The starting design is an 81-residue helical minibinder that lays its first helix along an edge strand and a neighbouring helix of its target, a DUF503 domain-containing protein from an unclassified Fusibacter. Every structure and binding outcome here comes from computation, not experiment.

Target: MEEDLMTIAVMTVILYTPMCHDLKCKRRIVKSTKDKLSGHFNVSVAECDYHEDYHRALIGIAMIGSDARYLEAKIQTVINFLEKTVTVDFDIVEQTIEKW

Starting design: PSRRERPRLLKAANFVRRVQRAMRRNGVSLSDAAERVLREMGYTNPEQIEELASAVRRLASQPDGDEDLRAAAAELARILQ

Predicted structure:
């Protein structure tokens, strides 16, 4: 391949749901978050850990593009979107951009 | 890029974001929000706080990335002195 034809961005986000008292409550928040992300961005989104913990969830977000700078900007746009639309606290646990 | 620095910078960014949220949601000063977030994240000893402060200063000096986050980091770095 002449130049990097594919770049992959991966970000994992932990959501904190201390107001939840059962898994149904937490899963509703997770679903809302996943739906908002998928509806607004061309991303793959999944719950990746803490499936049996009703006080937290790990959300994985992945996207593909042709340019690392573009994906860096897109990641920041996703983070800003989360800041505006998610009502629970969250931390970014992992954020990587890899060229292929 | 250094794999040792990325976790520290990411932790600093999370701290700054939490402080901004606390200010927004509770209507408190930067100093009050910072103190609250430090307790919530378990930063209780001086060595941990200094390591966090150092990472916040490095975050503030990054040449690229989110401008609003860097500006908030710079102001927080002054408070954590």
């Amino acid at each position: 391949m002449e130049e990097d034809l594919m770049t992959i961005a991966v970000m994992t986000v932990i959501l904190y749901t201390p107001m939840c008292h059962d898994l149904k409550c937490k899963r509703r928040i997770v679903k809302s978050t996943k739906d908002k992300l998928s509806g607004h961005f061309n991303v793959s989104v999944a719950e990746c850990d803490y499936h049996e913990d009703y006080h937290r969830a790990l959300i994985g977000i992945a996207m593909i593009g042709s340019d690392a700078r573009y994906l860096e900007a897109k990641i920041q746009t996703v983070i800003n979107f989360l800041e505006k639309t998610v009502t629970v606290d969250f931390d970014i646990v992992e954020q990587t951009i890899e060229k292929w | 890029p250094s794999r040792r620095e990325r976790p520290r910078l990411l932790k600093a960014a999370n701290f700054v974001r939490r402080v901004q949220r606390a200010m927004r949601r509770n209507g408190v000063s930067l100093s009050d929000a910072a103190e609250r977030v430090l307790r919530e994240m378990g930063y209780t000893n001086p060595e941990q706080i200094e390591e966090l402060a150092s990472a916040v200063r490095r975050l503030a000096s990054q040449p690229d990335g989110d401008e609003d986050l860097r500006a908030a980091a710079a102001e927080l770095a002054r408070i954590l002195q």

On the binder, Leu10 rests against the target's Ile92, Val93 and Glu94, Asn14 hydrogen-bonds to the backbone of target Ile92, and Arg17 lies against target Ile79. Further along, binder Arg18, Arg21, Arg24 and Arg25 face an acidic patch formed by the target's Glu83, Asp89 and Asp91. Outside this helix, binder loop residue Asp66 touches target Gln76.

What happens when the starting binder takes R18H and R24F?

Result: Predicted binding is much weaker, and the binder cannot be placed reliably. Arg18 forms a salt bridge with target Asp91, and Arg24 with target Glu83. Histidine is mostly neutral and phenylalanine uncharged, so lost charge pairing is a likely cause.

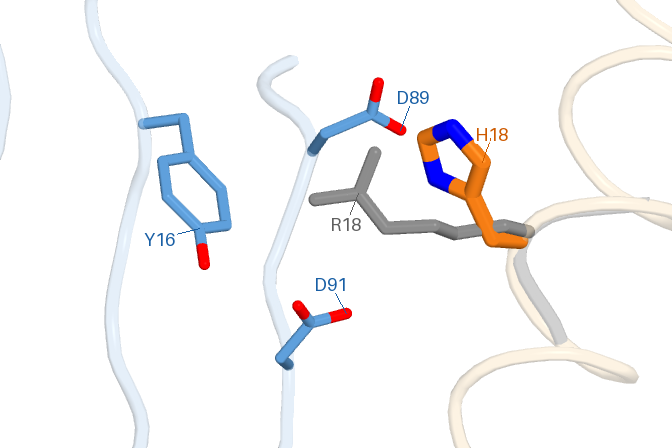
R18H overlaid on the earlier pose near target Tyr16, Asp89 and Asp91, with the old side chain gray, the new one orange and target residues blue. Only one of the repeated predictions is pictured each time, with dashes for its possible hydrogen bonds; the text follows the consensus of the predictions, so the two can differ.

How does the first helix respond to R6L, R17E, R21Q and R24D?

Result: The calculation strongly disfavors this design and finds no dependable pose. Arg6 only grazes the target, but the other mutations replace the Ile79 contact and arginines paired with target Glu83 and Asp89. Bringing acids toward an acidic surface probably adds repulsion.

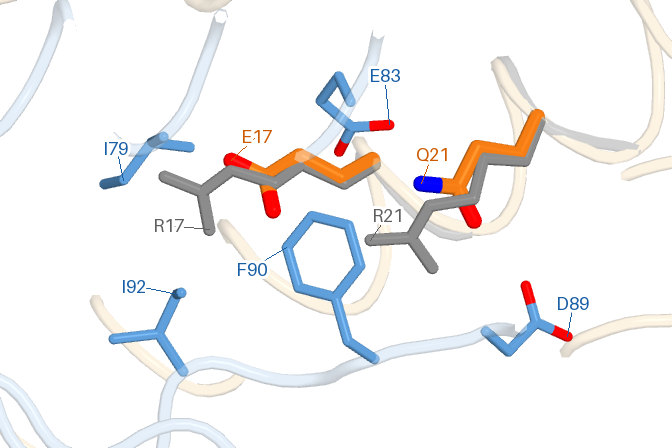
R17E and R21Q overlaid on the earlier pose near target Ile79, Glu83, Asp89 and Phe90.

What about V28I and D64E, both in binder loops?

Result: The design ranks about the same, and the starting design remains the running best. Both mutations are conservative, and neither position holds a steady target contact before or after.

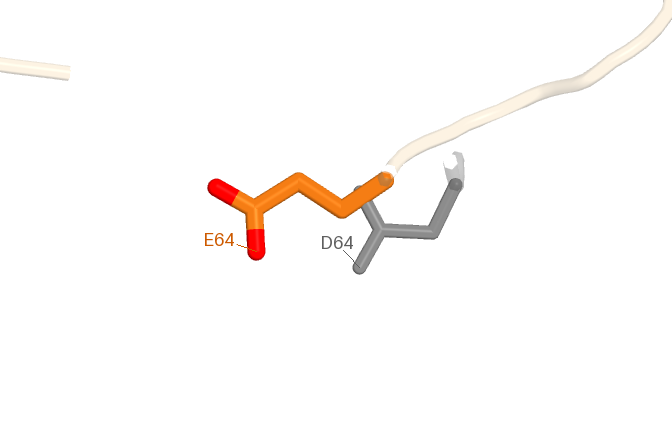
D64E, with no target residue close enough to draw.

Where do K11E, A13R, N14T and A72Q take the design?

Result: It ranks far worse, with no trustworthy placement. Of these residues, only Asn14 steadily engages the target, lying against Asp91 and Ile92 and bonding to the latter's backbone. Shorter, branched threonine may not reach that backbone, although the other mutations could contribute.

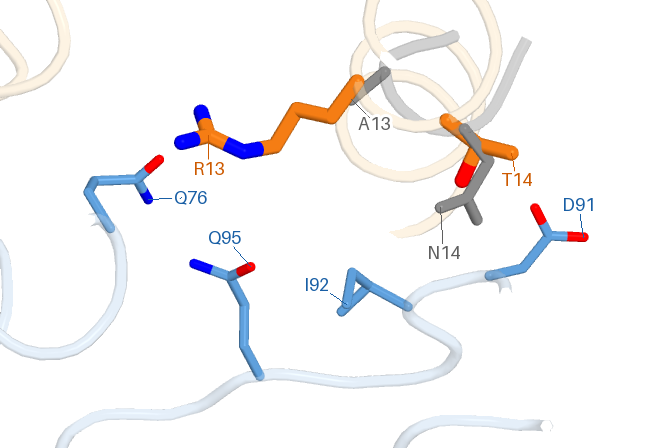
N14T and A13R near target Gln76, Asp91, Ile92 and Gln95.

What do P7Q in the first helix and E40V in the second do?

Result: The pair is predicted to strengthen binding, and both mutations carry forward in the new running best. Pro7 has no steady contact, whereas Gln7 hydrogen-bonds to target Glu94. Removing proline may also steady the helix. Position 40 stays off the interface, but its share of the gain cannot be separated.

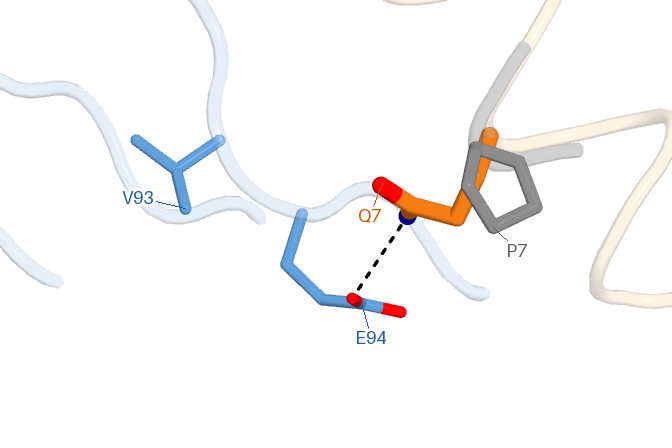
P7Q near target Val93 and Glu94.

How does this running best fare with L10V and R18Y?

Result: Predicted binding is far weaker, and the pose becomes uncertain. Leu10 covers target Ile92 and Glu94, while Arg18 lies against target Tyr16 and pairs with Asp91. Valine has less reach and tyrosine no positive charge, so either could be responsible.

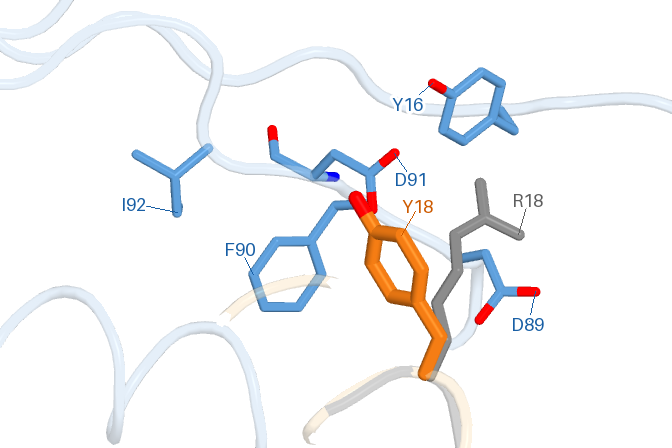
R18Y overlaid on the earlier pose near target Tyr16, Asp89 and Asp91.

Suppose the binder takes Q7T, L10R, R17D and R21Y?

Result: This design is heavily disfavored by the calculation, which cannot settle on a binding position. All of these residues touch the target. Arg21 is especially well connected, lying against target Glu83 and Phe90, pairing with Glu83 and Asp89, and bonding to the Phe90 backbone. Tyrosine could hardly reproduce that network.

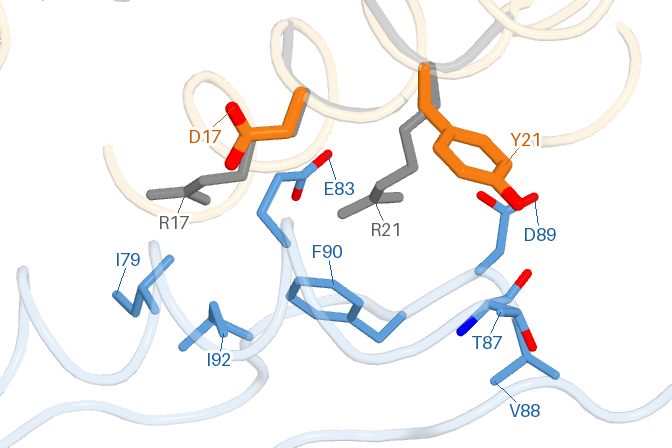
R21Y and R17D overlaid on the earlier pose near target Ile79, Glu83, Asp89 and Phe90.

What follows from R21I and R24K?

Result: The design ranks much worse and has no reliable pose. Lysine keeps the charge with which Arg24 meets target Glu83, but isoleucine offers neither the salt bridges nor the backbone hydrogen bond of Arg21. Position 21 is therefore the likelier source of the loss.

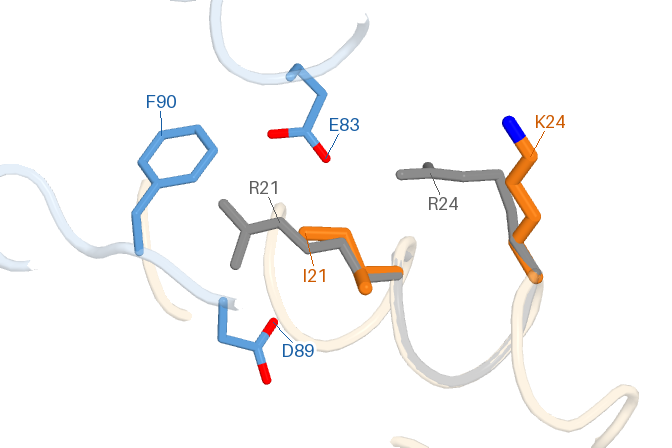
R21I and R24K overlaid on the earlier pose near target Glu83, Asp89 and Phe90.

And if R24K comes with R25V?

Result: The pair is predicted to weaken binding. Lys24 does not keep the salt bridge to target Glu83, and Val25 loses both the bridge to target Asp89 and the hydrogen bond to the Thr87 backbone. Binder Arg17 picks up Glu83, while binder Arg21 gives up its Glu83 bridge and its hold on Phe90 and bonds to the Thr87 backbone. This rearrangement apparently falls short of compensating.

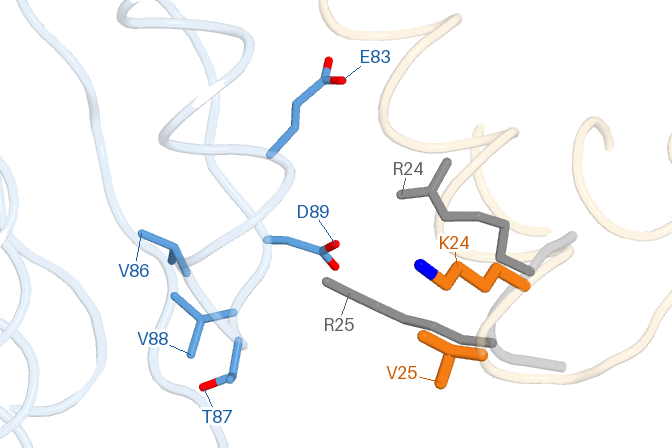
R25V and R24K near target Glu83, Thr87 and Asp89.

What is the effect of Q7R with N14T?

Result: Predicted binding is much weaker, with the binder's position left unresolved. Gln7 bonds to target Glu94, an acid that arginine could in principle also engage. Suspicion falls more on losing the Asn14 bond to the target's Ile92 backbone, although N14T is not tested alone.

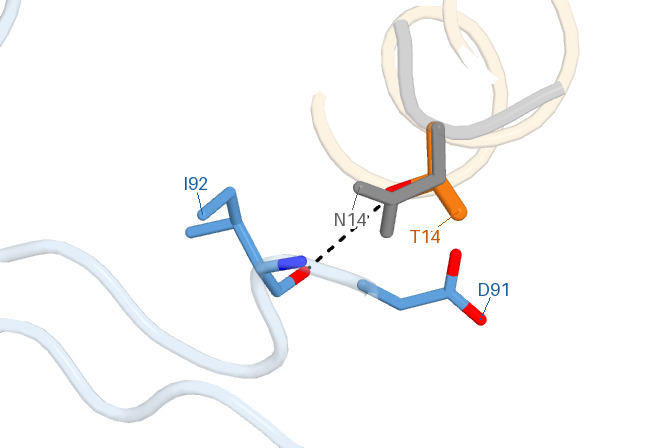
N14T near target Asp91 and Ile92.

How do A13G, V28I, L30E and A72K compare?

Result: The calculation favors this design, which becomes the running best with all four mutations retained. None of these positions holds a steady target contact before or after, but binder Arg3 gains a salt bridge to target Glu94. The effect may be indirect, and the contacts do not reveal which mutation matters.

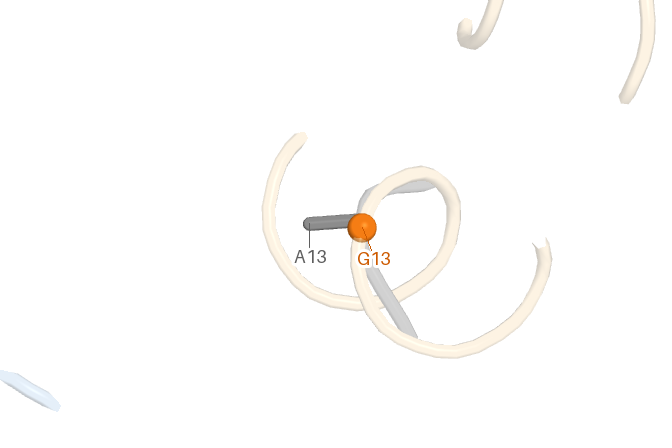
A13G, with no target residue close enough to draw.

From here, what do R17K and R24I bring?

Result: The design ranks far worse. Arg17 rests on target Ile79, whereas Lys17 only brushes Ile79, Glu83 and Ile92, and Ile24 loses the salt bridge to target Glu83. Other contacts fade too: binder Arg21 no longer lies against Glu83, Arg25 releases the Thr87 backbone, and Asp66 leaves Gln76. This end of the interface seems to loosen as a whole.

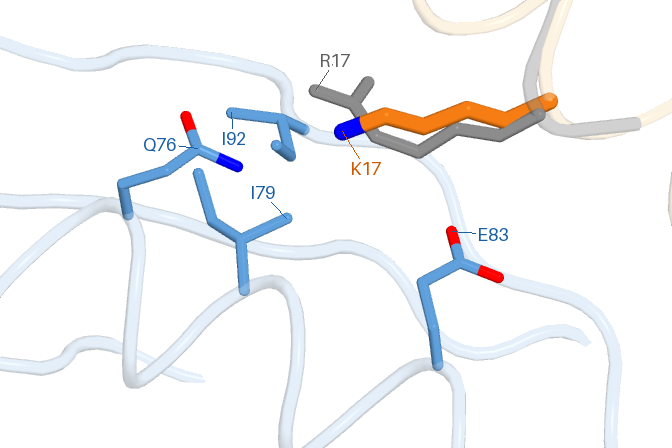
R17K near target Gln76, Ile79, Glu83 and Ile92.

What does the calculation make of L10W, N14D, R17I and R18N?

Result: It strongly disfavors them and yields no convincing complex. In the running best, Arg18 pairs with target Asp89 and Asp91, which neutral asparagine cannot do by charge. Asp14 would set an acid beside target Asp91 and remove the amide that bonds to the backbone. Leu10 and Arg17 are replaced too, so the cause is not isolated.

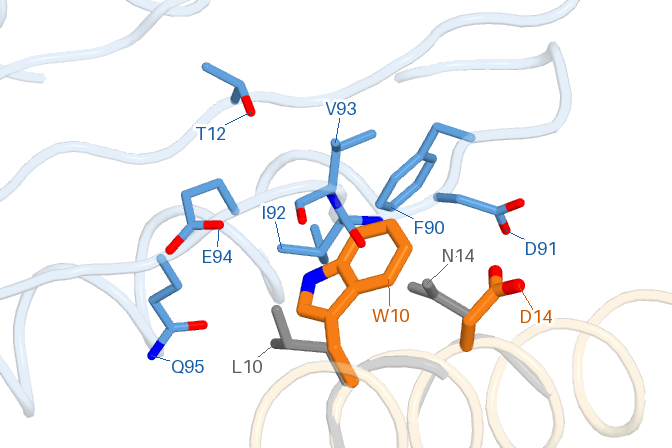
L10W and N14D overlaid on the earlier pose near target Asp91, Ile92, Glu94 and Gln95.

What if R4E and S31E add acids to the first and second helices?

Result: Predicted binding is essentially unchanged, and the running best stands. Neither position engages the target steadily in either form, suggesting that negative charge is tolerated away from the contact face.

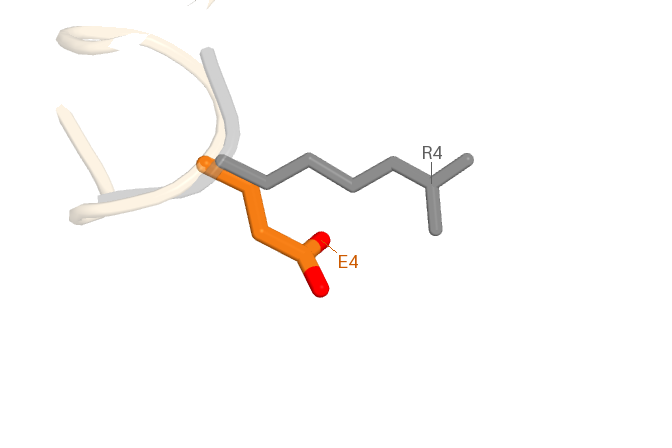
R4E, with no target residue close enough to draw.

How does L10W do alongside N14K?

Result: The pair is predicted to weaken binding greatly, and no pose is well supported. Leu10 fits against target Ile92, Glu94 and Gln95, where tryptophan may be too bulky. Lysine could complement target Asp91, but may be too long to keep the Asn14 backbone bond.

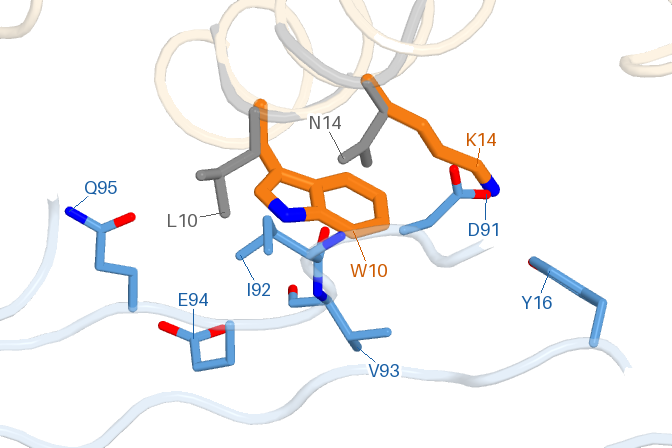
L10W and N14K overlaid on the earlier pose near target Asp91, Ile92, Glu94 and Gln95.

What happens with lysines, through R18K and R25K?

Result: The design ranks worse. Lys18 keeps the salt bridges to target Asp89 and Asp91, but Lys25 holds neither Asp89 nor the Thr87 backbone. Position 25 probably needs arginine's broad, flat guanidinium group, which can donate hydrogen bonds in several directions.

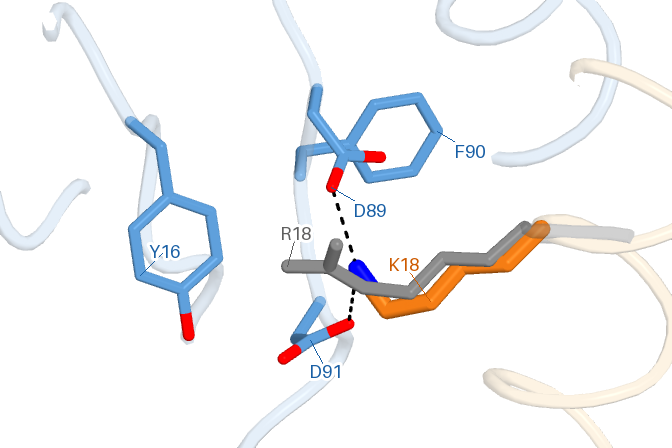
R18K near target Tyr16, Asp89 and Asp91.

What comes of N14R, R18H, R21M and D66E?

Result: Predicted binding is far weaker, and the binder has no dependable placement. The mutations replace Asn14 and Arg21, which bond to the target's strand backbone, remove positive charges facing target Glu83, Asp89 and Asp91, and lengthen the residue touching Gln76. Several losses probably combine.

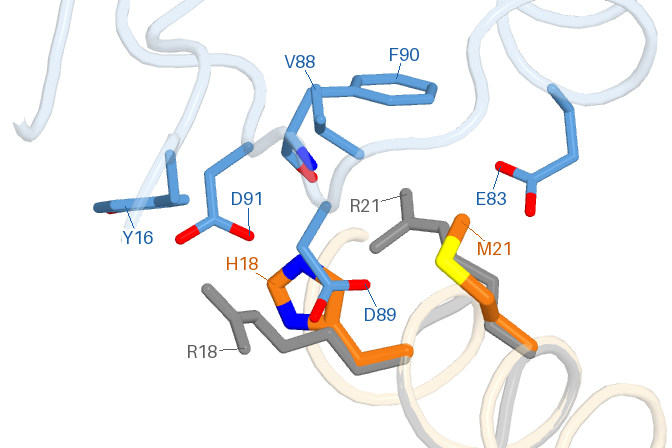
R18H and R21M overlaid on the earlier pose near target Glu83, Asp89, Phe90 and Asp91.

The best design overall carries P7Q, A13G, V28I, L30E, E40V and A72K. It ranks better than the start, and its interface is predicted with confidence.

Final design: PSRRERQRLLKAGNFVRRVQRAMRRNGISESDAAERVLRVMGYTNPEQIEELASAVRRLASQPDGDEDLRAKAAELARILQ

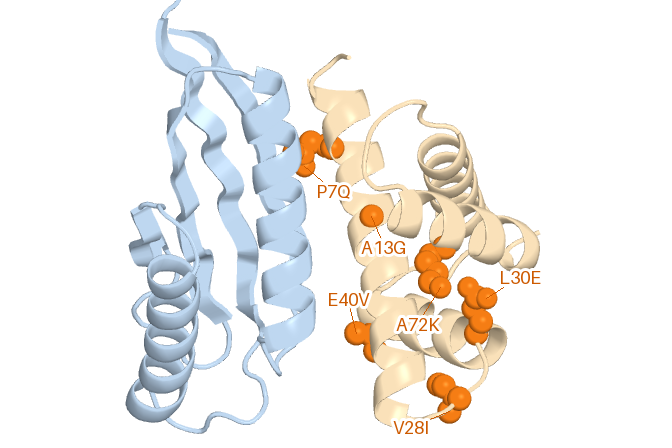
The whole final complex, with the target pale blue, the binder pale orange and side chains that differ from the start as orange spheres.

For this target, the predictions favor a helix that combines positive charge with hydrogen bonds to exposed backbone. Binder Arg18, Arg21, Arg24 and Arg25 meet the target's Glu83, Asp89 and Asp91, with Arg21 and Arg25 also bonding to the backbone of Phe90 and Thr87. Lysine preserves the salt bridges at position 18, but not at 24 or 25.

Along the rest of the helix, the predictions favor Arg17 against target Ile79, the short amide of Asn14 at the Ile92 backbone, and a medium-sized hydrophobic Leu10 over Ile92, Glu94 and Gln95. Gln7 and Arg3 extend the interface at target Glu94, with Gln7 also bonding to the Val93 backbone, while binder Asp66 rests against target Gln76.

The calculations argue against neutral or acidic replacements for the arginines facing the acidic patch, and against changing the size or chemistry of Leu10 and Asn14. Positions away from the contact face appear freer to vary. Because mutations always come in groups here, each preference for a single residue remains an inference.